Researcher: The target is an anti-sigma factor antagonist from Planctomycetota.

Target sequence: MKIESQKYNDVMVLRLQGDFTGETLKSLEDETSNAFAAKVSGIVLDMNKVVFMDSQALEYMVDLTEQCRENTRQLKLAGLDETCTKILELTGLLPQFDTYTELTEAVKSFA

Starting minibinder: MSRLRRLRRRARRYSKLIFRLEQQYARIARNGESDDEMAIADKLLDDFIDHFRRALRAIRREQ

Modeller: All the structures and binding outcomes we discuss are computed, and none is measured.

Researcher: What about the binder swaps Ala41→Phe + Asp47→Tyr? In helix 2, Ala41 grazes target Leu90 and Asp47 rests against target Ser55.

Modeller: They are expected to hurt badly. No reliable pose emerges, so contacts cannot explain it, though the added rings may crowd the interface. The starting design remains the incumbent, our best so far.

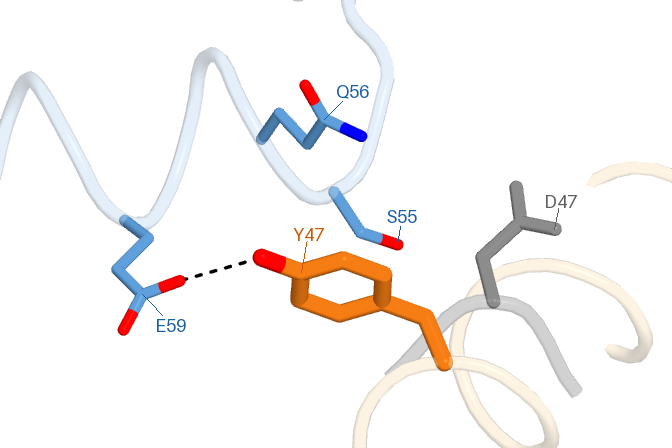
Asp47→Tyr near target Ser55, Gln56 and Glu59, with the old side chain gray, the new one orange and target residues blue. Throughout, dashed lines are the polar contacts of just the one model drawn; the discussion ignores those that don't recur across predictions.

Researcher: And Arg9→Gln + Arg20→Ser, in helix 1? Arg9 brushes target Glu66 and Glu70, while Arg20 lies against target Thr91.

Modeller: This candidate is inferior by the score and is dropped. Ser20 hydrogen-bonds to the Thr91 backbone, but Gln9 makes no lasting contact. Removing positive charge near the glutamates may cost something, though neither swap is isolated.

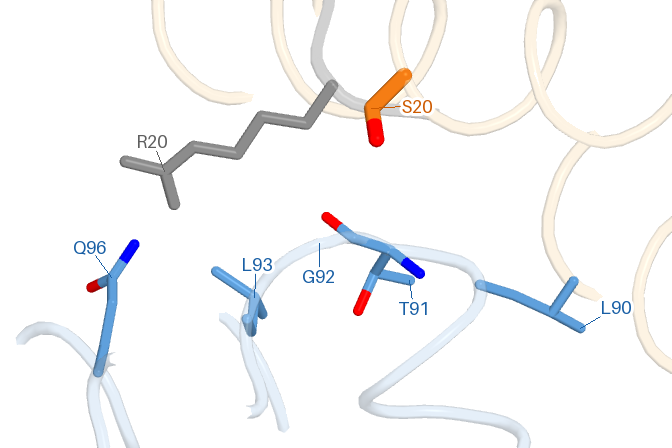
Arg20→Ser beside the target stretch from Leu90 to Leu93.

Researcher: How does Tyr14→Phe + Ile40→Tyr fare? Tyr14 contacts target Ser55 and Glu59, and Ile40 meets target Leu90.

Modeller: The calculation strongly disfavors it and finds no dependable placement. Tyrosine may be too bulky at position 40, but the lost hydroxyl at 14 could also matter.

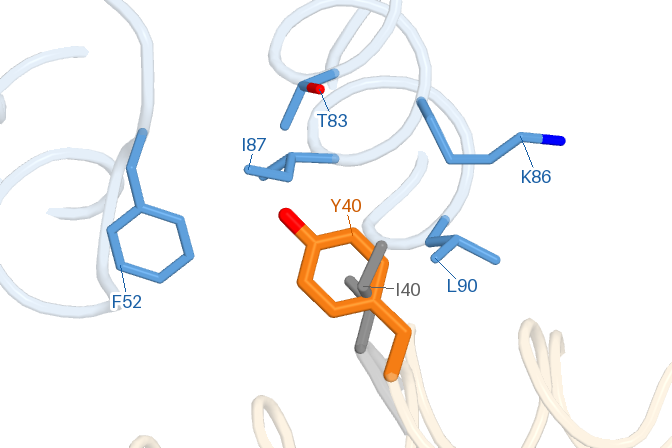
Ile40→Tyr near target Lys86, Ile87 and Leu90.

Researcher: Take Arg20→Ser + His51→Ser. Arg20 sits on target Thr91, and His51, in helix 2, hydrogen-bonds to target Ser55 and Gln56.

Modeller: This pair is far superior by the score and becomes the incumbent. Ser20 bonds to the Thr91 backbone and Ser51 keeps the bond to Ser55, although binder Glu37 slips off Leu90. Small hydroxyl side chains may let the helices settle closer. Ser20 also appears in a losing candidate, so its partner swap seems to matter.

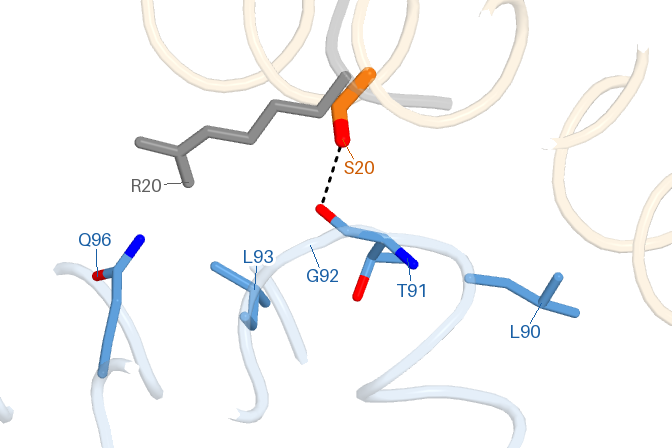
Arg20→Ser with target Leu90, Thr91, Gly92 and Leu93.

Researcher: What happens with Leu17→Tyr + Leu44→Val? Leu17 leans on target Leu93, and Leu44 on target Ile87.

Modeller: Predicted binding suffers greatly, so the incumbent stays. Both new residues keep those partners and binder Ser20 gains contacts, but binder Ile40 leaves Leu90 and binder Arg27 approaches the similarly charged Lys86. Enlarging one side chain while shortening the other may tilt the binder.

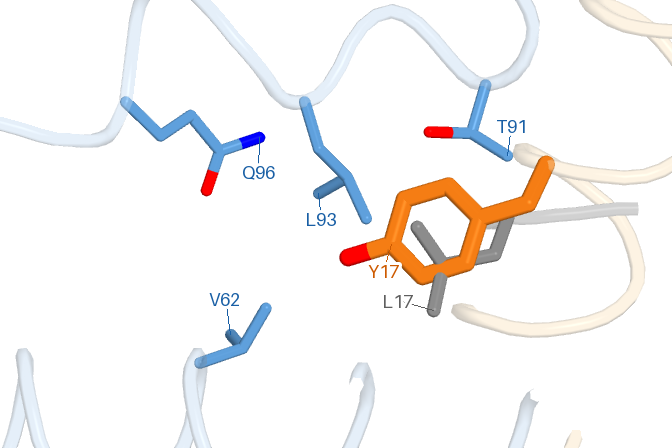
Leu17→Tyr among target Val62, Thr91, Leu93 and Gln96.

Researcher: Consider Gln24→His + Glu37→Asp. Gln24 touches target Leu90, and Glu37 forms a salt bridge with target Lys86.

Modeller: The score hardly moves, and neither swap is kept. His24 adds a hydrogen bond to the Leu90 backbone, while Asp37 preserves the bridge. The replacements seem to do much the same jobs.

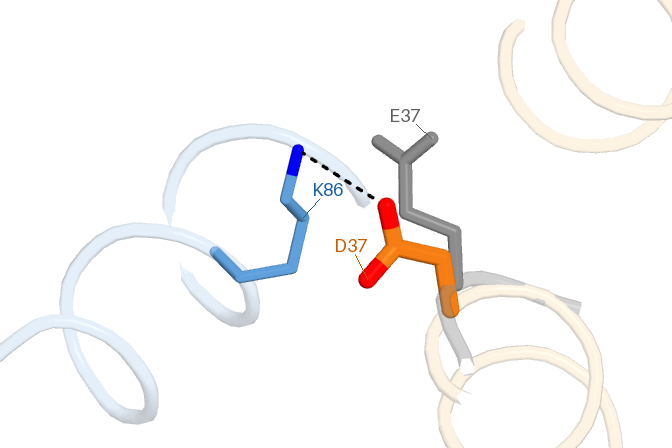
Glu37→Asp opposite target Lys86.

Researcher: And Arg10→Lys + Ile40→Leu? Arg10 pairs with the charge of target Glu59, and Ile40 rests on target Leu90.

Modeller: These are expected to help, and both carry forward. Lys10 still touches Glu59, without a salt bridge in this model, while Leu40 reaches Lys86 and Ile87 as well as Leu90. Leucine branches farther from the backbone, which may suit this nonpolar patch, though the credit belongs to the pair.

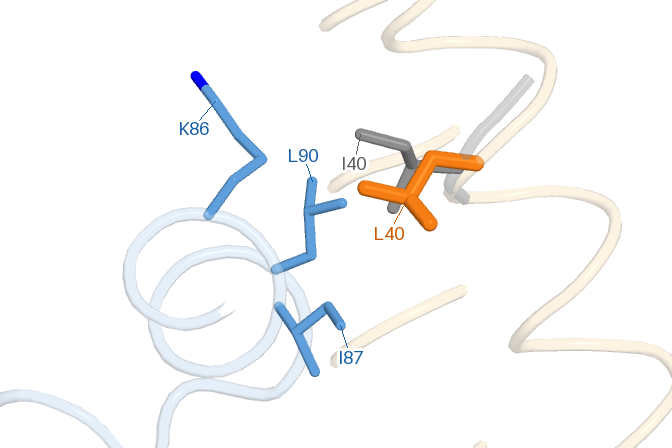
Ile40→Leu against target Lys86, Ile87 and Leu90.

Researcher: What of Lys10→His + Leu21→Lys? Lys10 lies along target Glu59, and Leu21 covers target Leu90 and Thr91.

Modeller: The candidate is heavily disfavored, with no trustworthy pose, and is discarded. Burying lysine's charge against Leu90 is a plausible cause, as is weakening the positive charge facing Glu59.

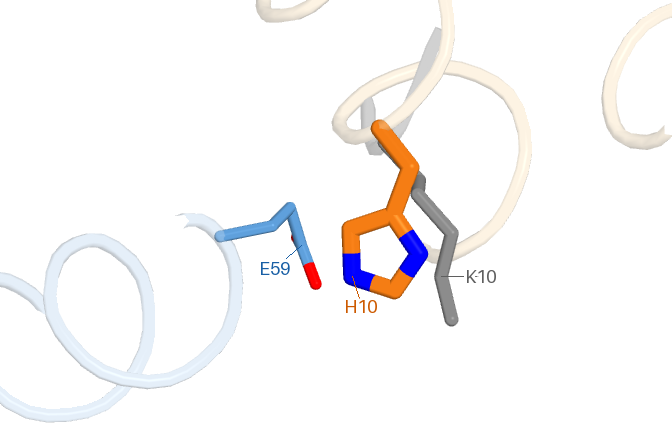
Lys10→His near target Glu59, with the variant overlaid on the earlier design's pose.

Researcher: How about Leu17→Met + Glu33→Gly + Phe48→Ala? Leu17 touches target Leu93, the loop residue Glu33 has no stable partner, and Phe48 contacts target Ser55, Leu58 and Thr91.

Modeller: The calculation favors this set, making it the incumbent. Met17 spans Ser55, Leu58, Glu59, Thr91 and Leu93, while Ala48 only skims Ser55 and Gly33 stays clear. Binder Ser20 gains backbone bonds to Leu90 and Gly92. Flexible methionine appears to fill space the phenylalanine vacates, so these swaps may work together.

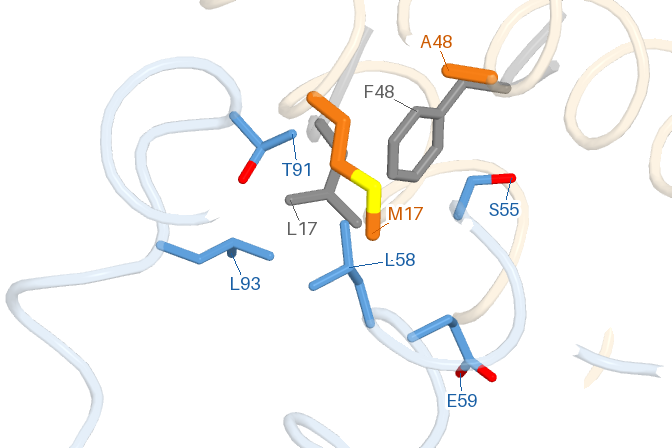
Leu17→Met + Phe48→Ala around target Ser55, Leu58, Glu59, Thr91 and Leu93.

Researcher: Then Lys16→Gly + Lys43→Leu? Lys16 scarcely reaches target Thr91, and Lys43 lies against target Phe52.

Modeller: It is level by the score, so the incumbent stands. Both contacts persist. Lysine's hydrocarbon stem probably serves Phe52 about as well as leucine does.

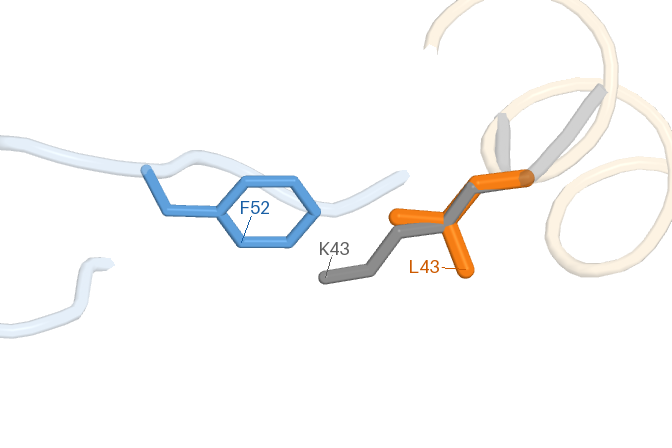
Lys43→Leu beside target Phe52.

Researcher: What does Leu21→Phe + Glu37→Ala do? Leu21 sits on target Leu90 and Thr91, and Glu37 bridges to target Lys86.

Modeller: It is expected to hurt severely and is not adopted. Phe21 retains only Thr91, and Ala37 loses the bridge. Elsewhere on the binder, Met17 leaves Leu93, Leu44 leaves Leu90, and Ser20 loses its Gly92 bond. Such scattered losses suggest the ring wedges the surfaces apart.

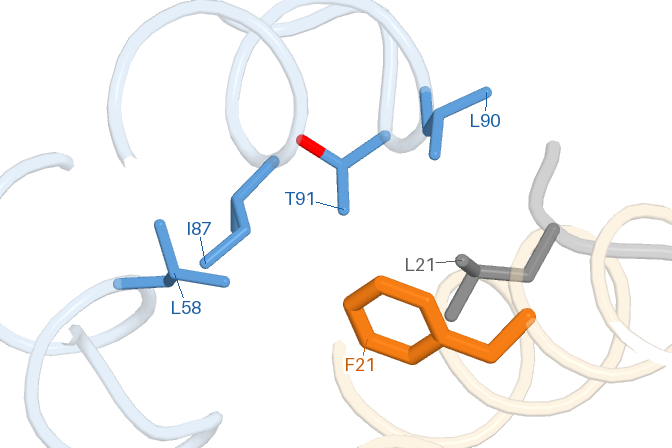
Leu21→Phe among target Leu58, Ile87, Leu90 and Thr91.

Researcher: And Arg9→Gln + Met17→Ile? Arg9 now bridges to target Asp63, and Met17 stretches from target Ser55 and Leu58 across to Leu93.

Modeller: The calculation is indifferent, and we keep the incumbent. Gln9 just brushes Asp63 and Glu66, Ile17 holds only Thr91 and Leu93, and binder Leu44 loses Leu90. The contacts don't explain why this costs nothing, but neither Arg9 nor Met17 looks essential here.

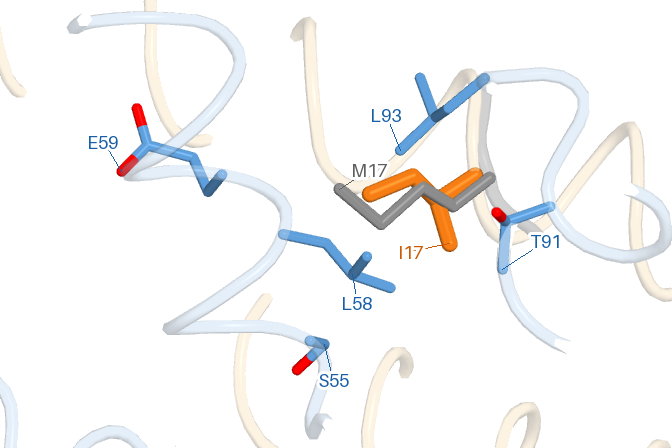
Met17→Ile near target Leu58, Thr91 and Leu93.

Researcher: Take Lys43→Tyr + Ala48→His. Lys43 contacts target Phe52, and Ala48 is just within reach of target Ser55.

Modeller: Predicted binding is about unchanged, so neither stays. Tyr43 keeps Phe52, and His48 settles against Ser55 as binder Met17 loses it. That looks like an even trade.

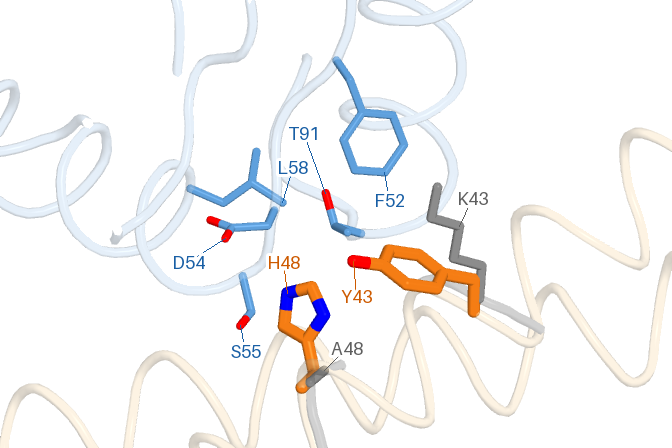
Lys43→Tyr + Ala48→His near target Phe52, Asp54, Ser55 and Leu58.

Researcher: What about Arg9→Lys + Arg13→Ala? Arg9 pairs with target Asp63. Arg13 lies on target Val62 and bridges to Glu59, Asp63 and Glu66.

Modeller: The candidate ties by the score, leaving the incumbent in place. Lys9 bridges to Glu66, and Ala13 hardly touches Glu59. Exposed salt bridges compete with water, which may explain why Arg13 is dispensable.

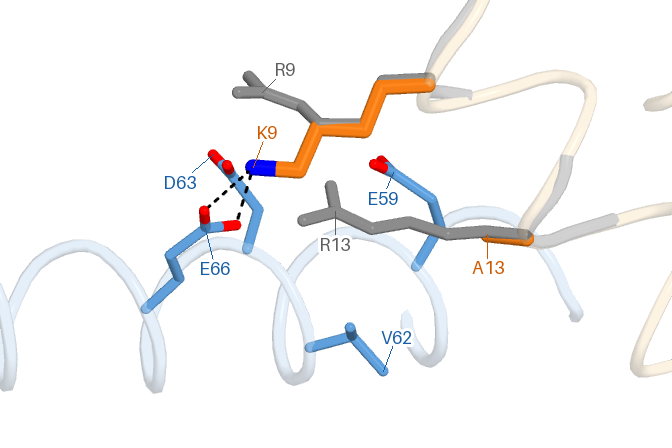
Arg9→Lys + Arg13→Ala facing target Glu59, Val62, Asp63 and Glu66.

Researcher: And Arg13→His + Gln24→Glu? Arg13 has those same acidic partners, and Gln24 rests on target Leu90.

Modeller: They are expected neither to help nor to hurt, and are left out. His13 hydrogen-bonds to Glu59 and Glu66 and touches Val62, while Glu24 stays on Leu90. Binder Arg9 picks up a bridge to Glu66, perhaps compensating for the lost arginine.

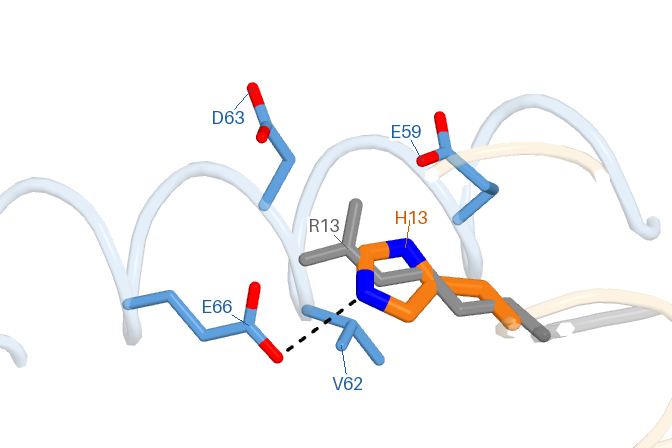
Arg13→His near target Glu59, Val62, Asp63 and Glu66.

Researcher: How does Tyr14→Leu + Glu37→Tyr compare? Tyr14 contacts target Ser55, Gln56 and Glu59, and Glu37 pairs with target Lys86.

Modeller: The calculation has no real preference, so the incumbent holds. Leu14 keeps only Ser55, while Tyr37 lies on Lys86 and hydrogen-bonds to target Glu82. Binder Lys10 and Ser51 gain bonds to Gln56, and binder Leu44 loses Leu90. Tolerating these swaps hints that Tyr40 and Phe21 are the greater liabilities in the earlier pairs that alter positions 14 and 37.

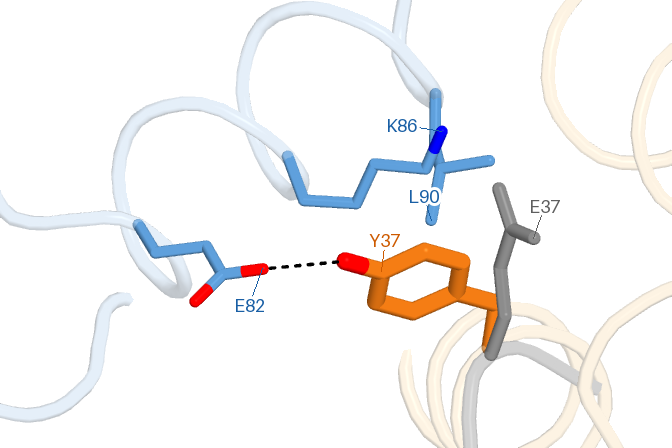
Glu37→Tyr near target Glu82, Lys86 and Leu90.

Researcher: And Arg5→Glu + Glu37→Asp? Arg5 has no consistent target contact, and Glu37 bridges to target Lys86.

Modeller: This is comparable by the score and is not retained. Glu5 stays clear, Asp37 touches Lys86 without bridging, and binder Arg9 gains a bridge to Glu66. Again the Lys86 bridge seems optional.

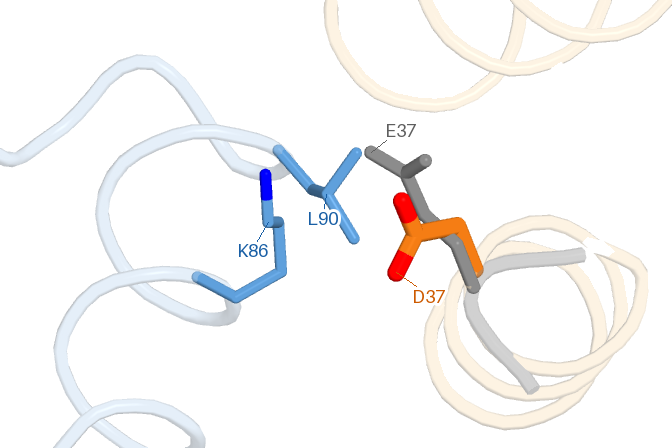
Glu37→Asp near target Lys86 and Leu90.

Researcher: Which design comes out best overall?

Modeller: The one carrying Arg10→Lys + Leu17→Met + Arg20→Ser + Glu33→Gly + Ile40→Leu + Phe48→Ala + His51→Ser. It is far superior to the start by the score, with a confidently predicted interface.

Final sequence: MSRLRRLRRKARRYSKMIFSLEQQYARIARNGGSDDEMALADKLLDDAIDSFRRALRAIRREQ

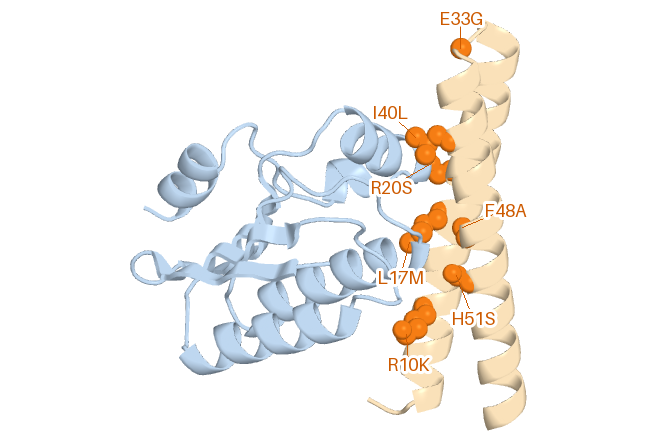
The final complex, with the target pale blue, the binder pale orange and side chains that differ from the start as orange spheres.

Researcher: So what does this target want from a binder?

Modeller: The predictions favor aliphatic side chains over target Leu58, Ile87, Leu90, Thr91 and Leu93: leucine at binder positions 21, 40 and 44, and methionine or isoleucine at 17, with room made at 48. They also favor small hydrogen-bonding residues, with binder Ser20 at the target's Leu90 to Gly92 backbone and binder Ser51 at target Ser55.

Binder positions 9, 10 and 13 offer positive charge to target Glu59, Asp63 and Glu66, but individual salt bridges seem negotiable, and binder positions 24, 37 and 43 accept varied chemistry. The modelled results argue against aromatic rings at binder positions 17, 21, 40, 41 and 47, a charge at 21, histidine at 10 and a shorter side chain at 44. Each of those comes from a paired swap, so none is established alone.